Biochemist: A phenylalanine sits among leucines on one helix of our target, V-type ATP synthase subunit F from Chloroflexota. The target reads: MARITVITTSDLAPGFRLTGARVLVADDAARAERLLRQELEEGRPGIIALLEPFYHALPEDLLHRIQTEYEPLVMPLPDGLPGRGQIARRQRLAEMMRRVIGYSLTFRGEEA

The starting minibinder reads: SLSKKEMEKIIEDAIEELVEKAKTESKDEFIKSAEEIAERVVKALGYGPYFIVPLIFILVAQALQKLN

Co-folded model of the target and the binder:
């Protein structure tokens, strides 16, 4: 069964736990990387959502690995901070949602 | 303020709404609906807009898993 895991800061973790997602807490990039590596070693199928600042702080070899491997799907989780243009936010959201939809299963009326 | 049980109910209802929309809407319509639903959830829980985008991804992932 596919698993949804969120790697996030202590401030945001309670909100994500309410969704039923598995939450791993990291308050710095080094811990986030260690947690991600541990999850990848387990090799379970599913989605790992990693806060965007932590995602971009990953070493290049790890970034390449997660971007080329189909599963688990490792996604940068946007922080949603004010000041980003609505068009850019919507376009990035749409791209990320298509990745989640394509990974999850056949969507109504569209091919996988 | 809301109890944990009430917050869980708000989120559970949002996920069920997303499941129903995934059955009937195109991908683009669904993504727009997901954004609108997540905004309602964030507002109802008393969270700031900082949480809207990450919540959207998790709600969608949960809903699509339930379709299976």
């Amino acid at each position: 069964m596919a698993r949804i895991t969120v790697i996030t800061t202590s401030d945001l973790a309670p909100g994500f736990r309410l969704t039923g997602a598995r939450v791993l807490v990291a308050d710095d990039a080094a811990r986030a990387e260690r947690l991600l590596r541990q999850e990848l070693e387990e090799g379970r199928p599913g989605i790992i959502a990693l806060l965007e600042p932590f995602y971009h702080a990953l070493p290049e070899d790890l970034l390449h690995r997660i971007q080329t491997e189909y599963e688990p799907l490792v996604m940068p989780l946007p922080d949603g901070l004010p000041g980003r243009g609505q068009i850019a936010r919507r376009q990035r959201l749409a791209e990320m949602m298509r990745r989640v939809i394509g990974y999850s299963l056949t969507f109504r009326g569209e091919e996988a | 303020s809301l109890s944990k049980k009430e917050m869980e109910k708000i989120i559970e209802d949002a996920i069920e709404e997303l499941v129903e929309k995934a059955k009937t809407e195109s991908k683009d319509e669904f993504i727009k609906s997901a954004e609108e639903i997540a905004e309602r959830v964030v507002k109802a829980l008393g969270y700031g807009p900082y949480f809207i985008v990450p919540l959207i991804f998790i709600l969608v992932a949960q809903a699509l898993q339930k379709l299976n």

Structural biologist: Every structure and outcome here is a computational prediction of the interface, not a measurement. Each step makes swaps in the template, the best binder so far.

Biochemist: What does V19A+P54Y+Q65L do, with one swap in the binder's first helix and two in its third?

Structural biologist: The start has no reliable placement, so the old residues have no known partners. The variant ranks worse and also fails to dock convincingly, leaving no contacts to explain why.

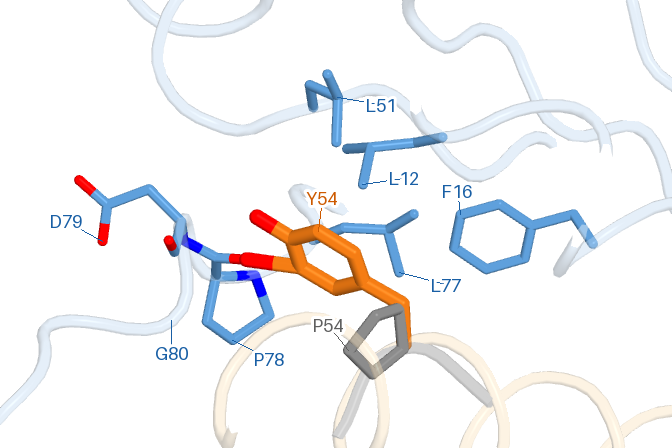
P54Y near target Leu12, Phe16 and Leu77, with the old side chain gray, the new one orange and target residues blue. Only one of the repeated predictions is pictured each time, with dashes for its possible hydrogen bonds; the text counts only contacts that most of the models share.

Biochemist: And V53P+P54Y+Q65L, from the same start?

Structural biologist: It ranks far better and becomes the template. Tyr54 lies against target Leu12, Phe16, Leu51, Leu77 and Asp79, Leu65 meets target Ile4 and Ile47, and Pro53 grazes target Pro78 and Gly80. Covering nonpolar surface probably helps, but the previous variant shares two of these swaps, so adding Pro53, keeping Val19, or both must matter.

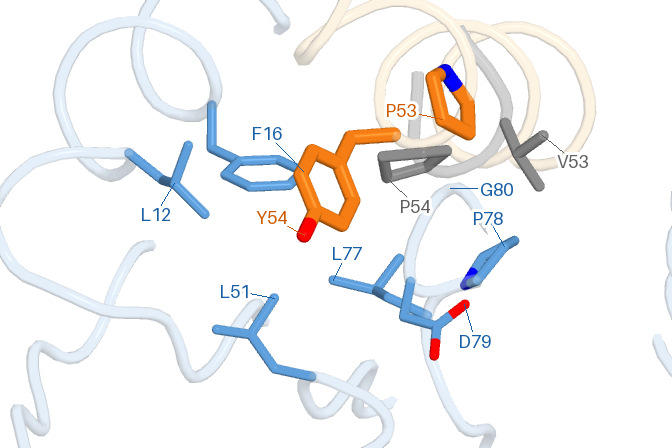
P54Y and V53P beside target Phe16, Leu77, Pro78 and Gly80.

Biochemist: Ile56, in the third helix, rests on target Arg89 and Leu93. What about I56Y?

Structural biologist: Predicted affinity is lower. Tyr56 trades both partners for target Met97, and Leu65 loses target Ile47. The ring may be too long for this spot.

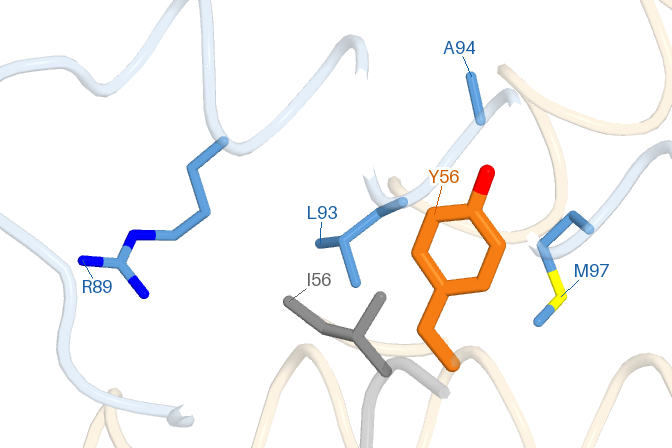
I56Y with target Arg89, Leu93 and Met97.

Biochemist: How about E8Q+F30N+L55Y, spread over all three helices?

Structural biologist: Glu8 contacts target Leu18, Phe30 covers target Met97, and Leu55 brushes target Thr19. The combination ranks worse. Tyr55 hydrogen-bonds to the backbone of target Gly15, but Gln8 only skims target Leu18 and Asn30 has no stable partner. Lost packing may outweigh the new bond.

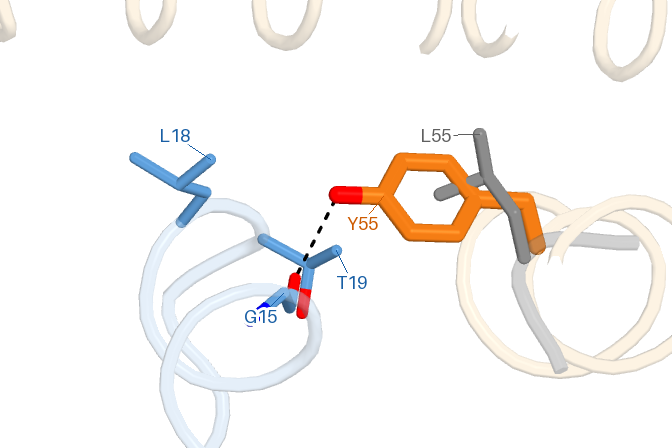
L55Y with target Gly15, Leu18 and Thr19.

Biochemist: The binder's terminal Asn68 lightly touches target Ser104 and Leu105. What happens with N68W?

Structural biologist: Predicted affinity is much lower. Trp68 settles against target Gly46, Ser104 and Phe107, while Ile31 loses target Leu93. Accommodating the bulky ring may disturb packing elsewhere.

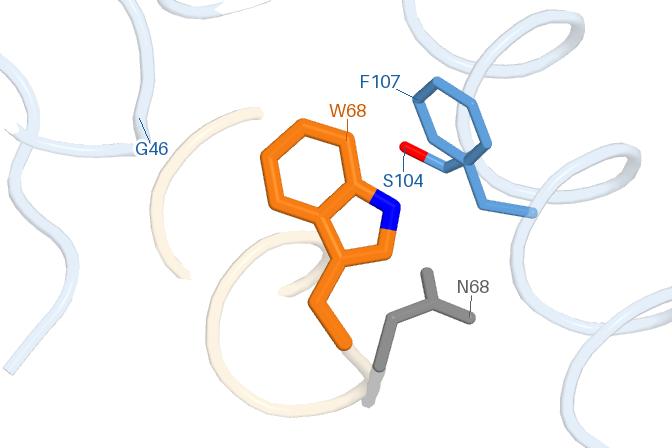
N68W near target Gly46, Ser104 and Phe107, with the old binder overlaid on the new pose.

Biochemist: Y54E puts a charge where the tyrosine meets target Leu12, Phe16 and their neighbors. The result?

Structural biologist: It ranks worse. Glu54 reaches only target Pro78 and Gly80, and binder Phe51 loses target Leu12 and Gly15. A carboxylate is probably a poor cover for this largely oily patch.

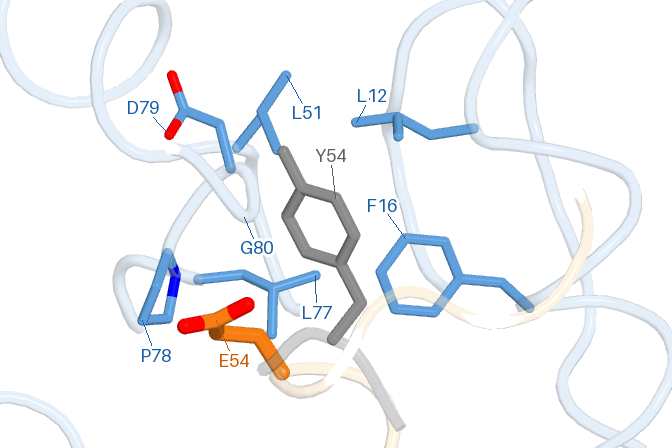
Y54E among target Leu12, Phe16, Pro78 and Gly80.

Biochemist: And Y54W, a larger ring for that same patch?

Structural biologist: That ranks far worse. Trp54 keeps the tyrosine's partners and hydrogen-bonds to the backbone of target Pro78, but the binder shifts, parting Phe30 from target Met97 and Ile31 from target Leu93. Ring size and shape seem to matter too.

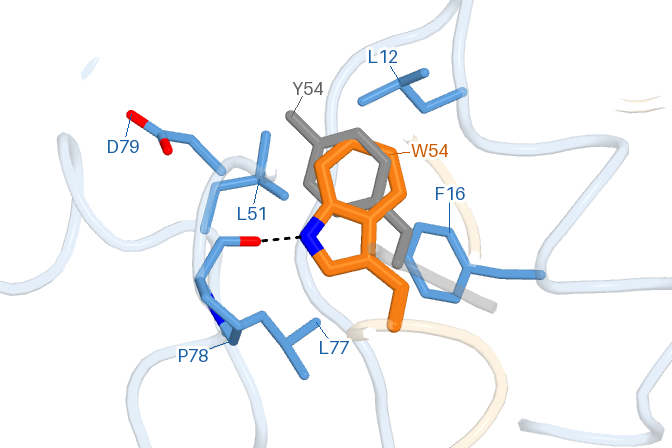
Y54W with target Phe16, Leu77 and Pro78.

Biochemist: What of Y50L+F57Y+I58H, all in the third helix?

Structural biologist: Tyr50 touches target Leu12, Phe57 sits among target Ala49, Met75, Leu77, Pro78 and Met96, and Ile58 contacts target Phe16 and Thr19. The variant ranks far worse, with no dependable docking. Polar groups in nonpolar surroundings could be responsible, though the swaps cannot be separated.

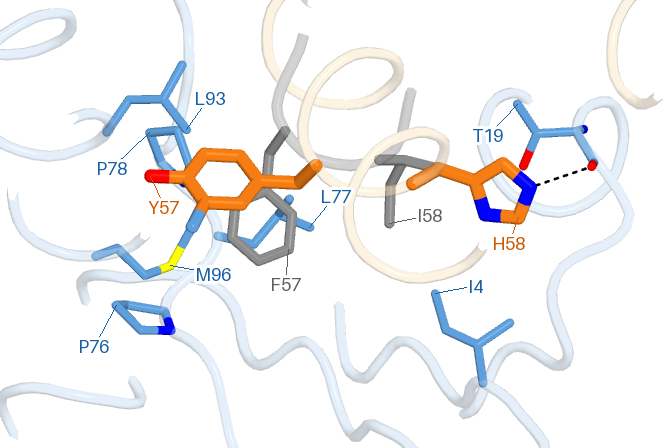
F57Y and I58H near target Thr19, Leu77 and Met96.

Biochemist: Tyr47, in a binder loop, lies on target Gly15. How does Y47R fare?

Structural biologist: Predicted affinity falls sharply. Arg47 just brushes target Leu18, the binder moves, and its Phe51 loses target Leu12. A flat ring may suit the surface that glycine leaves open better than a flexible, charged chain.

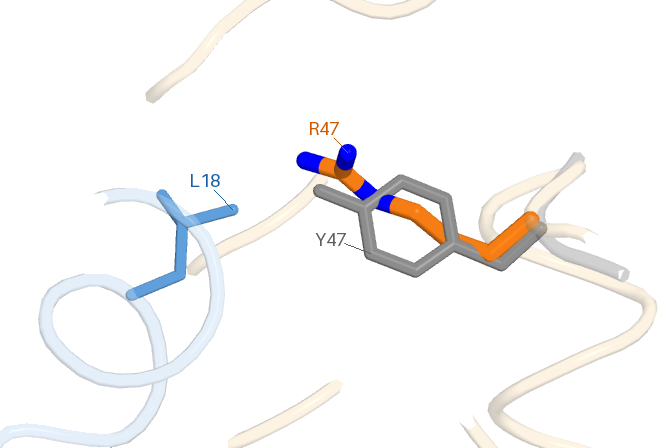
Y47R near target Leu18, with the old binder overlaid on the new pose.

Biochemist: Next is F57W, in the pocket between target Met75, Leu77 and Met96.

Structural biologist: Predicted affinity is higher, making this the template. Trp57 keeps the same partners, while Ile58 gains target Ile4 and Val60 gains target Leu93. The larger ring probably fills the pocket more fully, even though binder Lys27 now approaches the like-charged target Arg98.

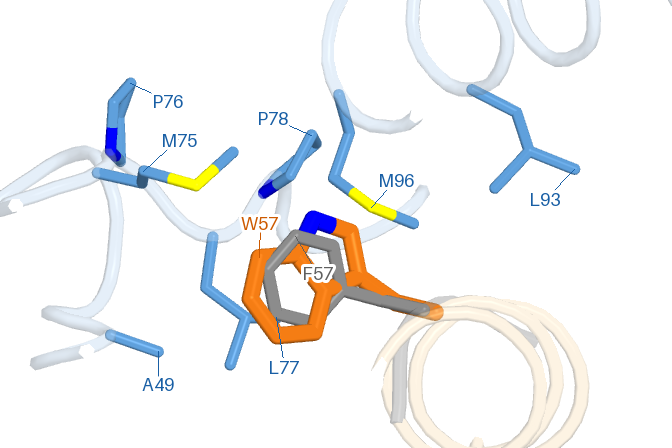
F57W among target Ala49, Met75, Leu77, Pro78 and Met96.

Biochemist: What does E8M+F51L+I58T do?

Structural biologist: Glu8 lies by target Leu18, Phe51 covers target Leu12, Gly15 and Phe16, and Ile58 meets target Ile4, Phe16 and Thr19. This ranks far worse, and the placement becomes uncertain. Shrinking two neighbors of target Phe16 is a plausible cause, but no swap is isolated.

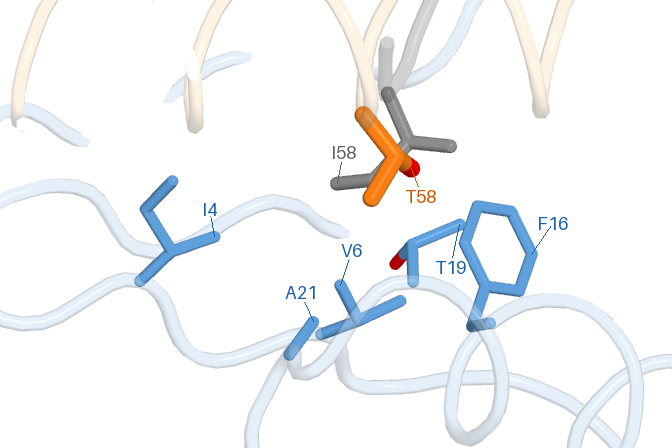
I58T with target Ile4, Phe16 and Thr19.

Biochemist: And F30D+L45G+L65F?

Structural biologist: Phe30 rests on target Met97, Leu45 grazes target Leu18, and Leu65 nestles among target Ile4, Ile47 and Val100. The result ranks far worse, without a trustworthy complex. Aspartate could spoil a nonpolar contact, glycine loosen the second helix, or phenylalanine crowd its pocket.

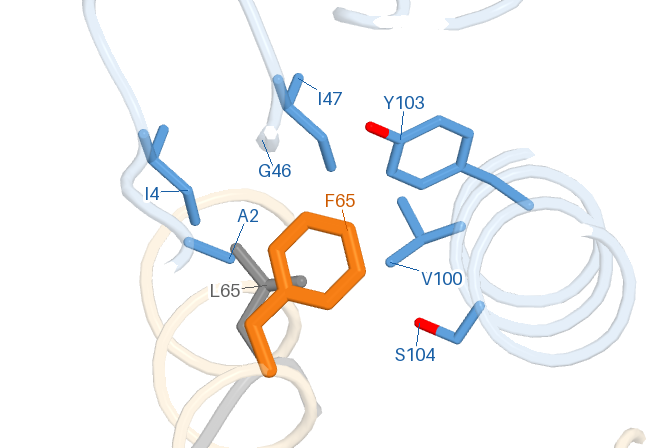
L65F among target Ile4, Ile47 and Val100.

Biochemist: Ala61, one turn from Trp57, touches target Met96. What about A61I?

Structural biologist: It ranks worse. Ile61 adds target Ile4 and Met75, but Trp57 leaves target Ala49 and Met75 for Arg92 and Leu93. The isoleucine appears to take space the tryptophan needs.

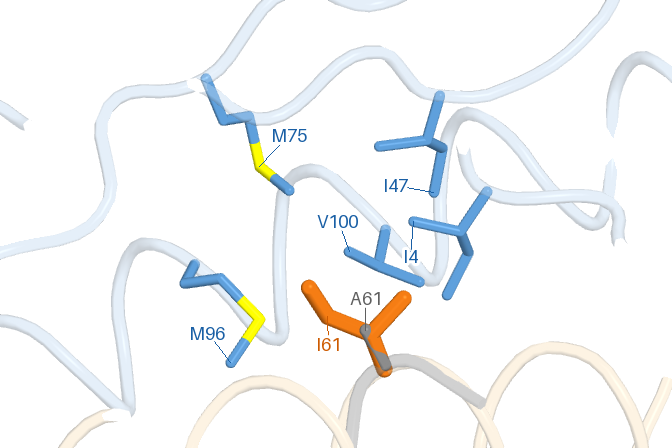
A61I with target Ile4, Met75 and Met96.

Biochemist: How does F51I fare, where the ring covers target Leu12, Gly15 and Phe16?

Structural biologist: Predicted affinity is far lower. Ile51 makes only glancing contact with target Gly15, which binder Tyr47 loses. Hydrophobicity alone seems insufficient without the ring's reach and flat face.

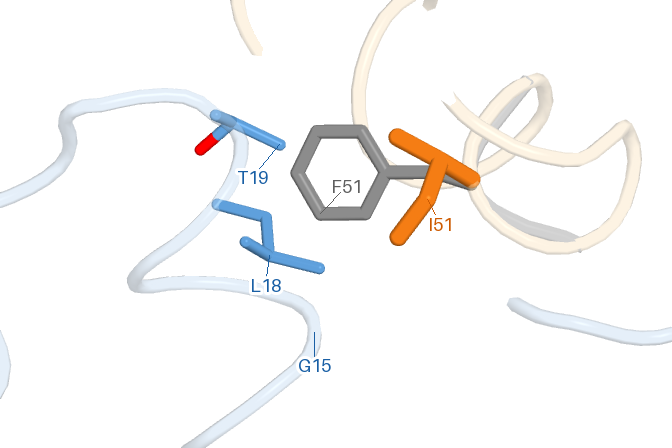
F51I near target Gly15, Leu18 and Thr19, with the old binder overlaid on the new pose.

Biochemist: Leu64, late in the third helix, contacts target Met97, Val100 and Ile101. What follows from L64R?

Structural biologist: It ranks far worse, and no convincing binding mode remains. Burying a charge among those nonpolar side chains is probably too costly.

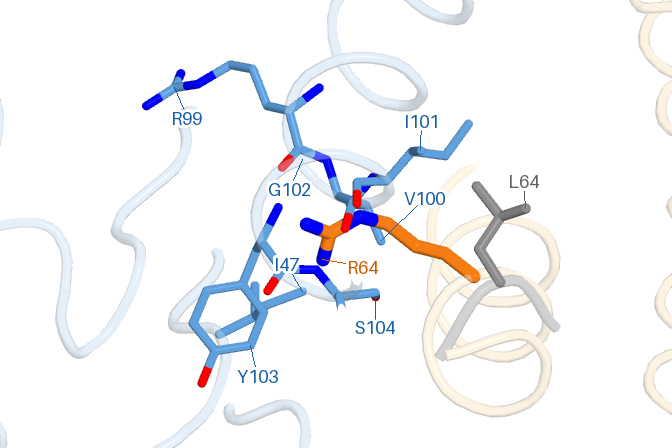
L64R near target Val100 and Ile101, with the variant overlaid on the template's pose.

Biochemist: Then E35T+Y54H+L67Y?

Structural biologist: Glu35 forms salt bridges with target Arg89 and Arg90, Tyr54 covers its patch and now hydrogen-bonds to the backbone of target Asp79, and Leu67 skims target Arg108. Predicted affinity is much lower. The binder shifts and Thr35 forms neither bridge, although binder Glu39 picks up target Arg90. His54 retains only target Phe16 and bonds to the backbone of target Pro78, while Tyr67 remains peripheral. Lost bridges and thinner packing may both contribute.

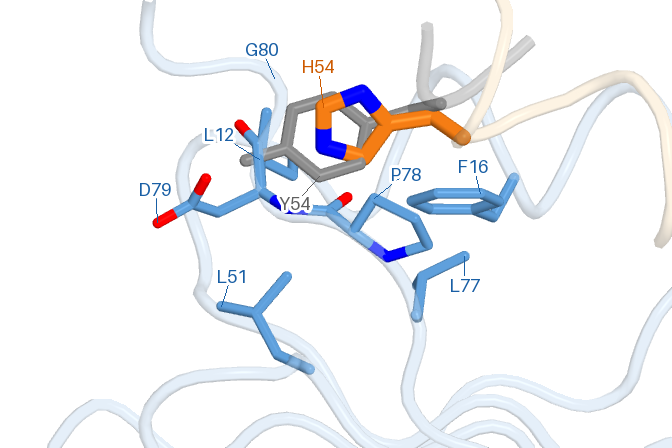
Y54H with target Phe16, Pro78 and Asp79.

Biochemist: What about I31V+Y47D+Q62H?

Structural biologist: Ile31 lies against target Arg90, Leu93, Ala94 and Met97, and Tyr47 against target Gly15. Gln62 touches target Ile4 and hydrogen-bonds to the backbone of target Thr19. The variant ranks far worse and has no reliable placement. Each swap could weaken a different anchor.

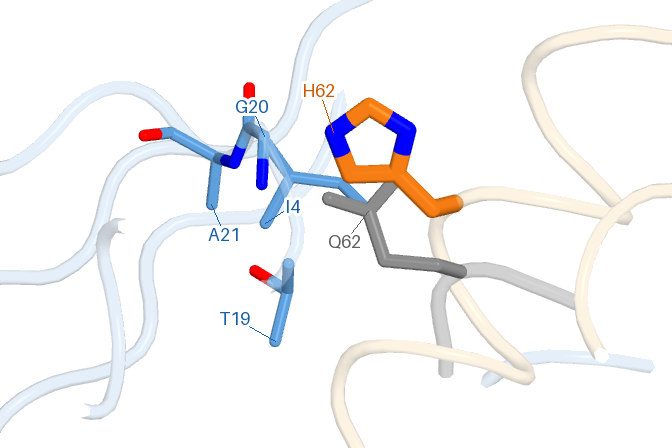
Q62H near target Ile4, Thr19 and Gly20.

Biochemist: And K27L+I31Y+F51L?

Structural biologist: Lys27 sits near target Arg98, Ile31 against the helix bearing target Leu93, and Phe51 over target Gly15. This ranks far worse, and the docking is again uncertain. Any relief of charge repulsion may be outweighed by crowding at binder position 31 or losing the ring at 51.

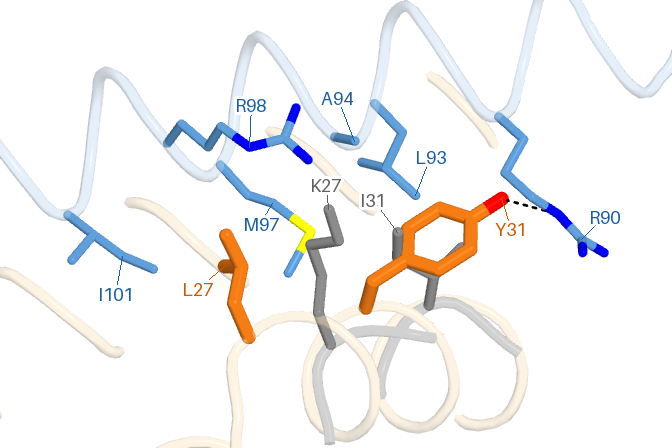
I31Y and K27L near target Leu93, Met97 and Arg98.

Biochemist: Which design comes out best?

Structural biologist: The one carrying V53P+P54Y+Q65L+F57W. It ranks far better than the start, with a confidently predicted interface: SLSKKEMEKIIEDAIEELVEKAKTESKDEFIKSAEEIAERVVKALGYGPYFIPYLIWILVAQALLKLN

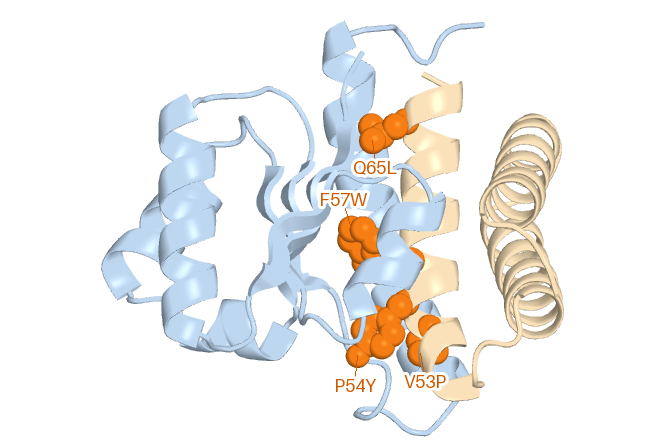
The final complex, with the target pale blue, the binder pale orange and side chains changed from the start as orange spheres.

Biochemist: So what does this target want from a binder?

Structural biologist: The predictions favor a closely fitted nonpolar face, mainly on the binder's third helix. That means Phe51 and Tyr54 around target Leu12 and Phe16, Trp57 between target Met75 and Met96, and a small Ala61 beside it. Aliphatic Ile56 and Leu64 suit the target's Leu93-to-Ile101 stretch, and Tyr47 suits target Gly15.

The predictions also support keeping Pro53, Ile58, Gln62, Leu65, Phe30, Ile31 and an acidic Glu35 facing the target's arginines, though these are only changed in combinations. They disfavor charges at binder positions 47, 54 and 64, losing the ring at 51, and extra bulk at 54, 56, 61 or 68, where new local contacts come at the expense of packing elsewhere.